Mutations in a nanobody designed against a Streptomyces cupin

The target was a cupin from Streptomyces.

Target sequence: MRGGQYDGKQGGSFAAGVSAQSAGARSLCLHQVTLPPGSRGRPHLHAGHESAILVVRGSVEVWHGEKLDEHTVLKSGDYLYIPPDTPHVPVNTGAVDMVAVVARTDPDEQEGVRLIDPPQWLMDRIGSLREAARG

Starting nanobody (numbered sequentially, not by an antibody scheme): QVQLQESGGGLVQAGGSLRLSCAASGNTRSTYVMGWYRQAPGKEREFVAAIFRDGDTHYADSVKGRFTISRDNAKNTVYLQMNSLKPEDTAVYYCASLFGAYWGQGTQVTVSS

Backbone model:
Amino acid sequence: MRGGQYDGKQGGSFAAGVSAQSAGARSLCLHQVTLPPGSRGRPHLHAGHESAILVVRGSVEVWHGEKLDEHTVLKSGDYLYIPPDTPHVPVNTGAVDMVAVVARTDPDEQEGVRLIDPPQWLMDRIGSLREAARG
Amino acid sequence: QVQLQESGGGLVQAGGSLRLSCAASGNTRSTYVMGWYRQAPGKEREFVAAIFRDGDTHYADSVKGRFTISRDNAKNTVYLQMNSLKPEDTAVYYCASLFGAYWGQGTQVTVSS
Repeated sequence: MRGGQYDGKQGGSFAAGVSAQSAGARSLCLHQVTLPPGSRGRPHLHAGHESAILVVRGSVEVWHGEKLDEHTVLKSGDYLYIPPDTPHVPVNTGAVDMVAVVARTDPDEQEGVRLIDPPQWLMDRIGSLREAARG
Repeated sequence: QVQLQESGGGLVQAGGSLRLSCAASGNTRSTYVMGWYRQAPGKEREFVAAIFRDGDTHYADSVKGRFTISRDNAKNTVYLQMNSLKPEDTAVYYCASLFGAYWGQGTQVTVSS
């Protein structure tokens, strides 16, 4: 059974699966997220909540970590753990939709999302790394 | 959840100094980076300085050499020492943790010429 669809505060299209609303979950959610080709999510973190991500289709690049200096490329079948309060920015540099399953210790999924205002020197790191890879 | 309490703002003559403080309470993961942003009337809020728990610091170009950020991890408090103040530094200064995931209420700094 699949719940409703919605746009995330951080970007991406979500499909509700398991949540407080859909299943009476008390401590977690399990949802799908789609990020279109060429899309970059908004810099954000999840206040007090940890996340586990499994990519089921496509690929995504994620800059993450306390200093946004960790860069992980996820392909179908790959997992990523994001600790609570940890900045991250997902970027789909591929040619197809990225679809992932997201588990989070937030039964309402979006309640703990906080958009952040990283200073320019952090944002330049993300753009510089992406441009360098394209050459 | 984190709460941020600023202090130390005020009126100062150009060339003078002020020291701002920001005490944080809450989860230690919520304060591994703390810093200051400022907003002058009619302008967008801008980054001023940040300090990580390991002591790593970063500054906006406009304040490098004049401002120094420091932290006392035992007190979960950060400080902004502002020297050689200019009228252009007049703004509301906001303490922030996690690059603005959490904000303080702001403290006014006014630099008179």

All structures and changes in binding described here were computational predictions, not laboratory measurements.

Variant 1. F52L/L98I pushed predicted binding downward from that of the starting design. In CDR2, F52 had rested against target K67 and W121, whereas the smaller leucine reached only K67. In CDR3, the β-branched I98 stayed against target L45 but exchanged target D85 for P87. Either change in packing could have been responsible, and neither mutation was kept.

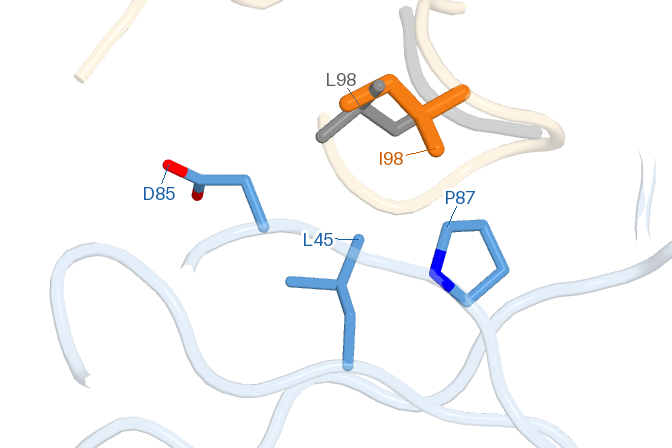
L98I near target L45, D85 and P87, with the old side chain in gray, the new one in orange and target residues in blue. Throughout, dashed lines are the polar contacts of just the one model drawn; the discussion ignores those that don't recur across predictions.

Variant 2. For the binder in complex with the target, R29K/F99I was predicted to be strongly affinity-reducing. In CDR1, R29 had only grazed the target loop from P83 to T86. F99, however, had lain among the nonpolar target residues I116, P118, P119 and L122, with a main-chain hydrogen bond to the backbone of target D117. The variant could not be placed reliably on the target. Loss of the aromatic ring seemed the likelier cause, although it was not tested alone.

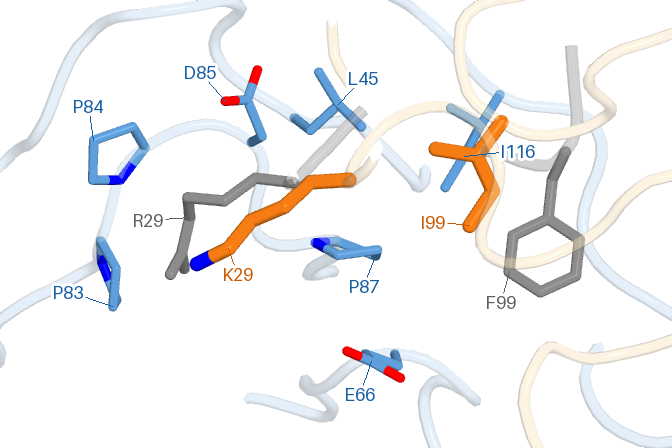
F99I and R29K with target L45, E66, P83, P84, D85, P87 and I116.

Variant 3. L98V/G100S was, by prediction, a major setback. Like isoleucine before it, V98 retained target L45 and traded target D85 for P87. G100 had merely brushed target L115, while serine formed a hydrogen bond to the backbone of target D117. These contacts did not explain so large a decline; possibly CDR3 needed a backbone shape that favors glycine.

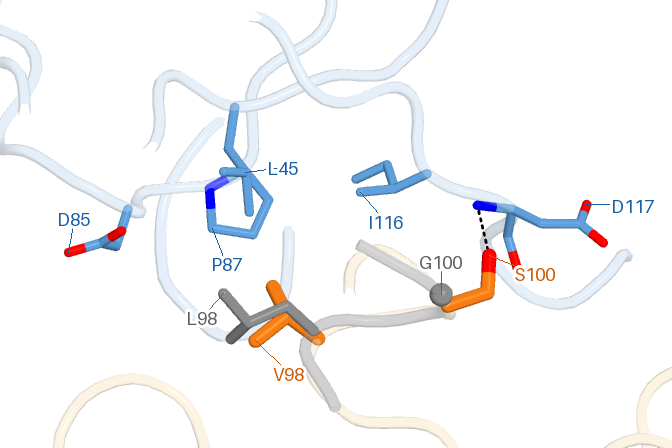
L98V and G100S with target L45, D85, P87, I116 and D117.

Variant 4. S30R/Y32H moved predicted binding upward. S30 had scarcely reached target D85, whereas the longer, positively charged arginine formed a salt bridge with it and also lay against target A47. H32 preserved the tyrosine's contact with target E66 and its hydrogen bond to the backbone of target D85. The new charge pair plausibly supplied the gain, which came even though F52 lost contact with target W121. This variant became the parent sequence.

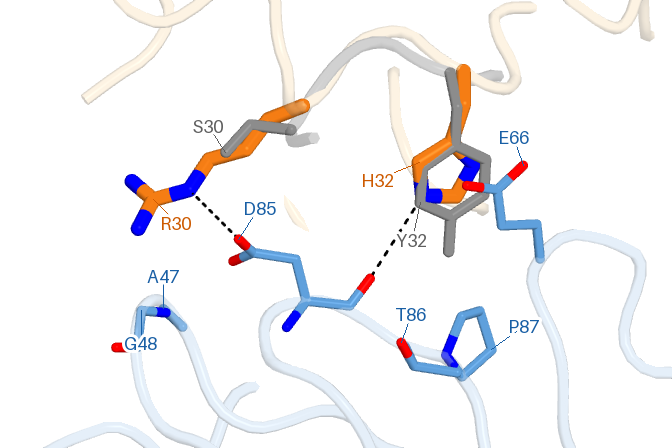
Y32H and S30R with target A47, G48, E66, D85, T86 and P87.

Variant 5. R30T/F52R/Y102Q was modelled as a sharply affinity-reducing change, and no dependable binding arrangement emerged. The mutations removed the arginine paired with target D85, put a positive charge where F52 had met target K67, and took away the ring that had rested on target R114. Any of the three could have contributed.

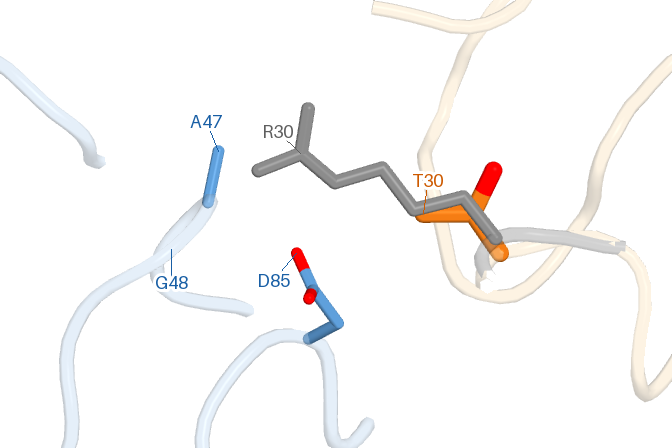
R30T, laid onto the parent's pose, with target A47, G48 and D85.

Variant 6. D56A/Y102D was likely a large setback for computed binding. A56 gave up the salt bridge to target K67, while D102 replaced aromatic packing on target R114 with a salt bridge. That arginine also lost its packing with binder A101, gained a hydrogen bond from binder Q1 and came close to the like-charged binder R30. The new polar contacts apparently did not make up for the losses.

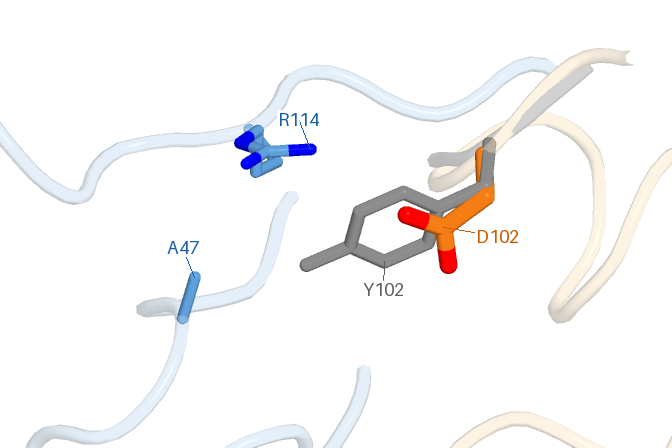
Y102D with target A47 and R114.

Variant 7. R30S/L98G drove predicted binding down. Serine surrendered the salt bridge to target D85, and glycine removed the side chain that had leaned on target L45. R29 gained contact with target D85, but H32 lost its hydrogen bond to that residue's backbone. Shortening both side chains probably left this region less well covered.

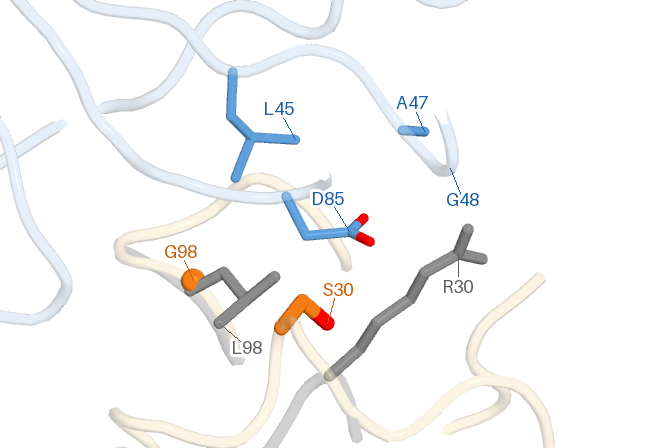
R30S and L98G with target L45, A47, G48 and D85.

Variant 8. In the modelled complex, R30S/F52G/G100Q was severely affinity-reducing. No trustworthy pose was obtained, so only the old contacts offered clues. The side chains that had engaged target D85 and K67 were gone, and glutamine added bulk near target L115, where there may have been little room.

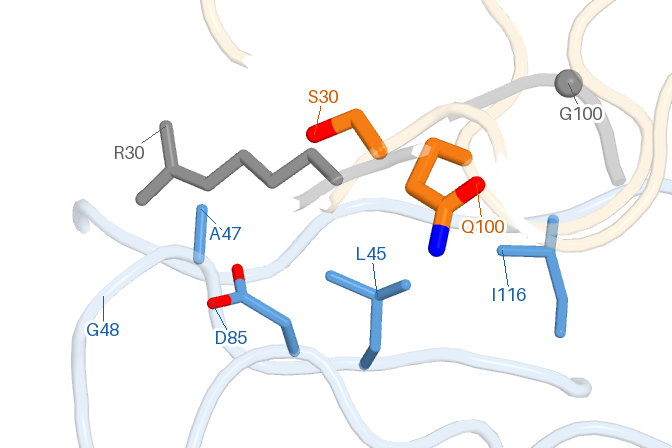
R30S and G100Q with target L45, A47, G48, D85 and I116.

Variant 9. D56V/A101L was predicted to be a serious setback, and the binder's placement became uncertain. Valine could not reproduce the salt bridge from D56 to target K67. A101 had fitted against target L45 and R114, with its backbone hydrogen-bonded to the latter, and leucine may have been too large for that close approach.

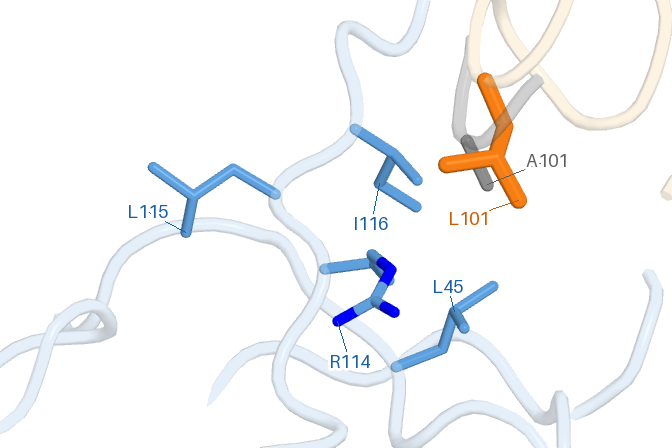
A101L with target L45, R114, L115 and I116.

Variant 10. R30E/F52M shifted computed binding downward. E30 placed a negative charge beside target D85, turning an attraction into a probable repulsion. M52 maintained contact with target K67, which binder F99 now also reached. The charge reversal was the more evident liability, though a cost from losing the ring at position 52 could not be excluded.

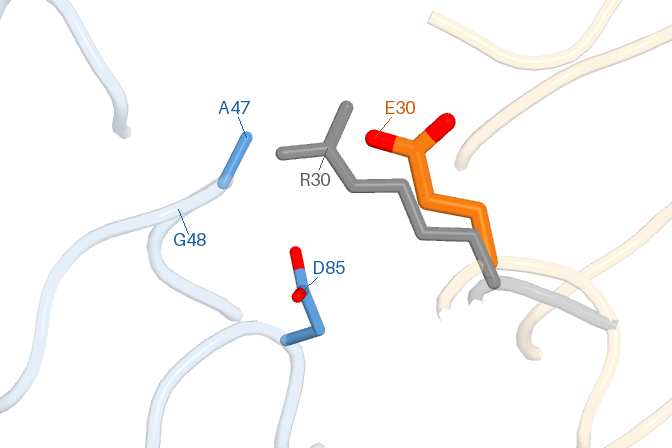
R30E with target A47, G48 and D85.

Variant 11. R30L/D56E was approximately affinity-neutral in the prediction. E56 preserved the salt bridge to target K67. L30 still lay against target D85 but could not pair with its charge, and H32 lost its hydrogen bond there. This suggested that a positive charge at position 30 was dispensable when packing remained. The parent sequence was retained.

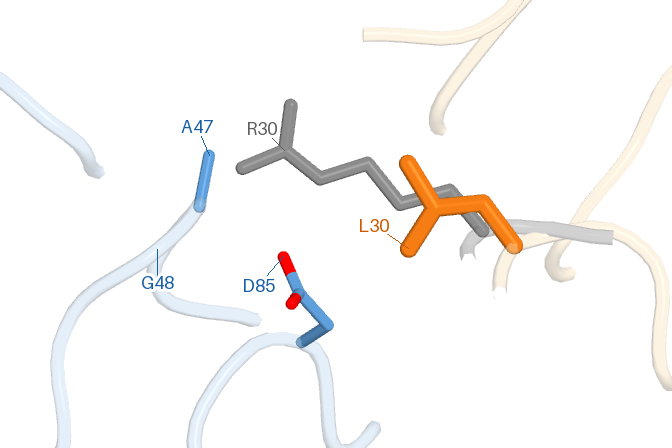
R30L with target A47, G48 and D85.

Variant 12. H58M/Y102W was likely an improvement in modelled binding. M58 kept the contact with target W121, now through a flexible, nonpolar side chain well suited to an indole ring. The broader ring of W102 remained on target R114 and extended to target A47. Better packing at either site may have outweighed the loss of the H32 hydrogen bond to target D85 and the F99 contact with target L122. Both mutations joined S30R/Y32H in the parent sequence.

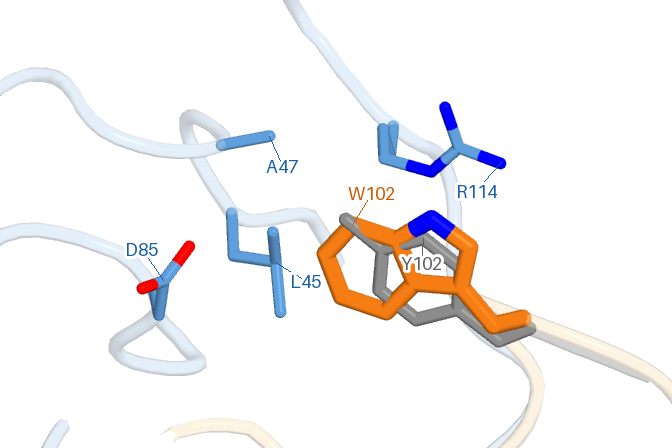
Y102W with target L45, A47, D85 and R114.

Variant 13. F52V/D56M pushed predicted binding lower. V52 still touched target K67, but the uncharged M56 lost the salt bridge and hardly reached that lysine. New contacts elsewhere, including a hydrogen bond from H32 to target E66, apparently did not compensate. The result was consistent with a preference for an acid at position 56.

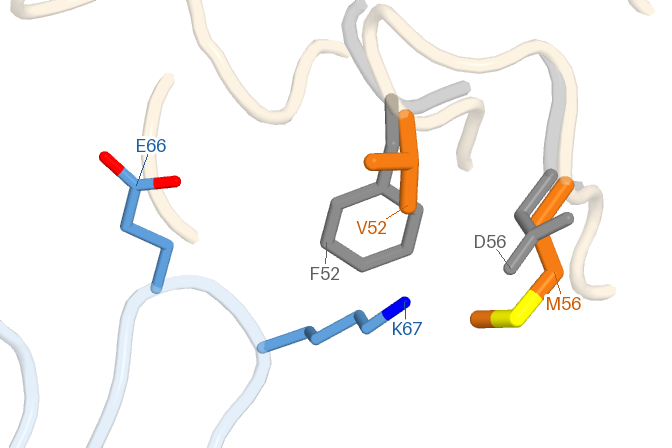
F52V and D56M with target E66 and K67.

Variant 14. For the binder in complex with the target, R30S/H32Y/L98G was predicted to be affinity-enhancing. S30 lost the salt bridge but stayed against target D85, Y32 spanned target K67 as well as E66, and G98 only skimmed target L45 and I116. Other CDR1 residues became engaged: N27 hydrogen-bonded to target D85, and R29 formed a salt bridge with target E66 while resting on target P83. Because R30S/L98G had fared worse in variant 7, its effect appeared to depend on Y32, on M58 and W102, or on some combination. This variant became the parent sequence.

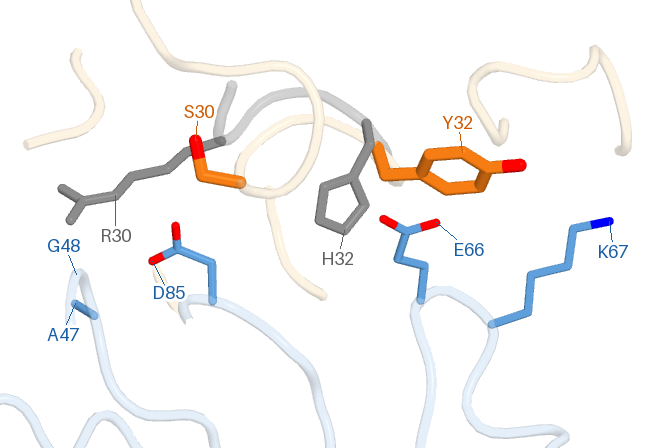
R30S and H32Y with target A47, G48, E66, K67 and D85.

Variant 15. G100F/A101N was computed to be a severe setback, with no credible placement of the binder. Two small residues that had lain near target L45, R114 and L115 were enlarged together. Crowding may have kept the CDR3 backbone from its hydrogen-bonding partners on the target.

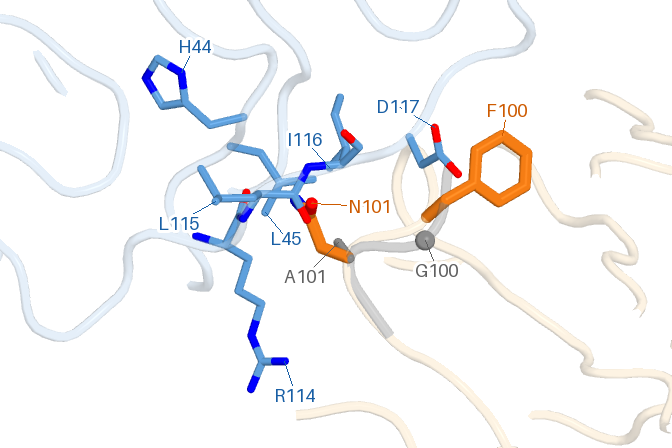
A101N and G100F, laid onto the parent's pose, with target H44, L45 and R114 through D117.

The best design was variant 14, which was predicted to bind far better than the start and had a confidently modelled interface. Positions 30 and 32 had reverted, leaving H58M/L98G/Y102W as the net change.

Final sequence: QVQLQESGGGLVQAGGSLRLSCAASGNTRSTYVMGWYRQAPGKEREFVAAIFRDGDTMYADSVKGRFTISRDNAKNTVYLQMNSLKPEDTAVYYCASGFGAWWGQGTQVTVSS

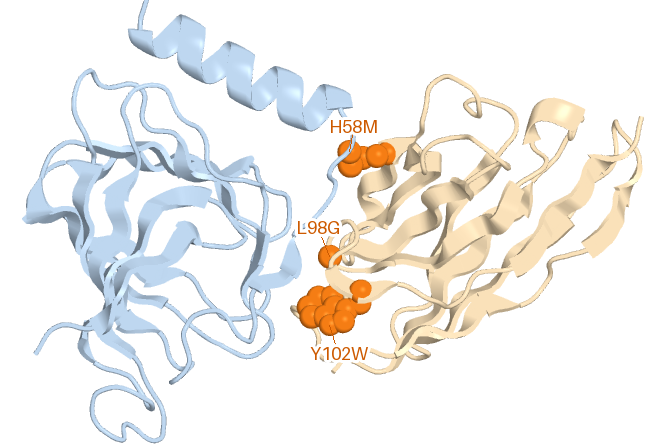
The final complex, with the target in pale blue, the binder in pale orange and the side chains that differ from the start as orange spheres.

Overall, the predictions favored a CDR3 lying close along the target segment from R114 to L122. It placed an aromatic F99 against the nonpolar residues there, kept G100 and A101 small, and set a large ring at position 102 on target R114. The backbones of F99 and A101 hydrogen-bonded to target D117 and R114, respectively. Binder Y37 added a hydrogen bond to the backbone of target D117, while nonpolar F47 and M58 together covered target P119 and W121.

Around target K67, the favored arrangement was an aromatic F52 with acids at binder positions 54 and 56. The acidic target residues E66 and D85 accepted more than one CDR1 arrangement: R30 with H32, or N27 and R29 with S30 and Y32. Glycine at position 98 was favored only in the latter setting, with M58 and W102 also present.

The predictions disfavored variants that replaced F52 or F99, enlarged G100 or A101, removed the charge at 56 or the ring at 102, or put a β-branched residue at 98 or an acid at 30. Since every variant combined mutations, these preferences for individual positions remained inferences.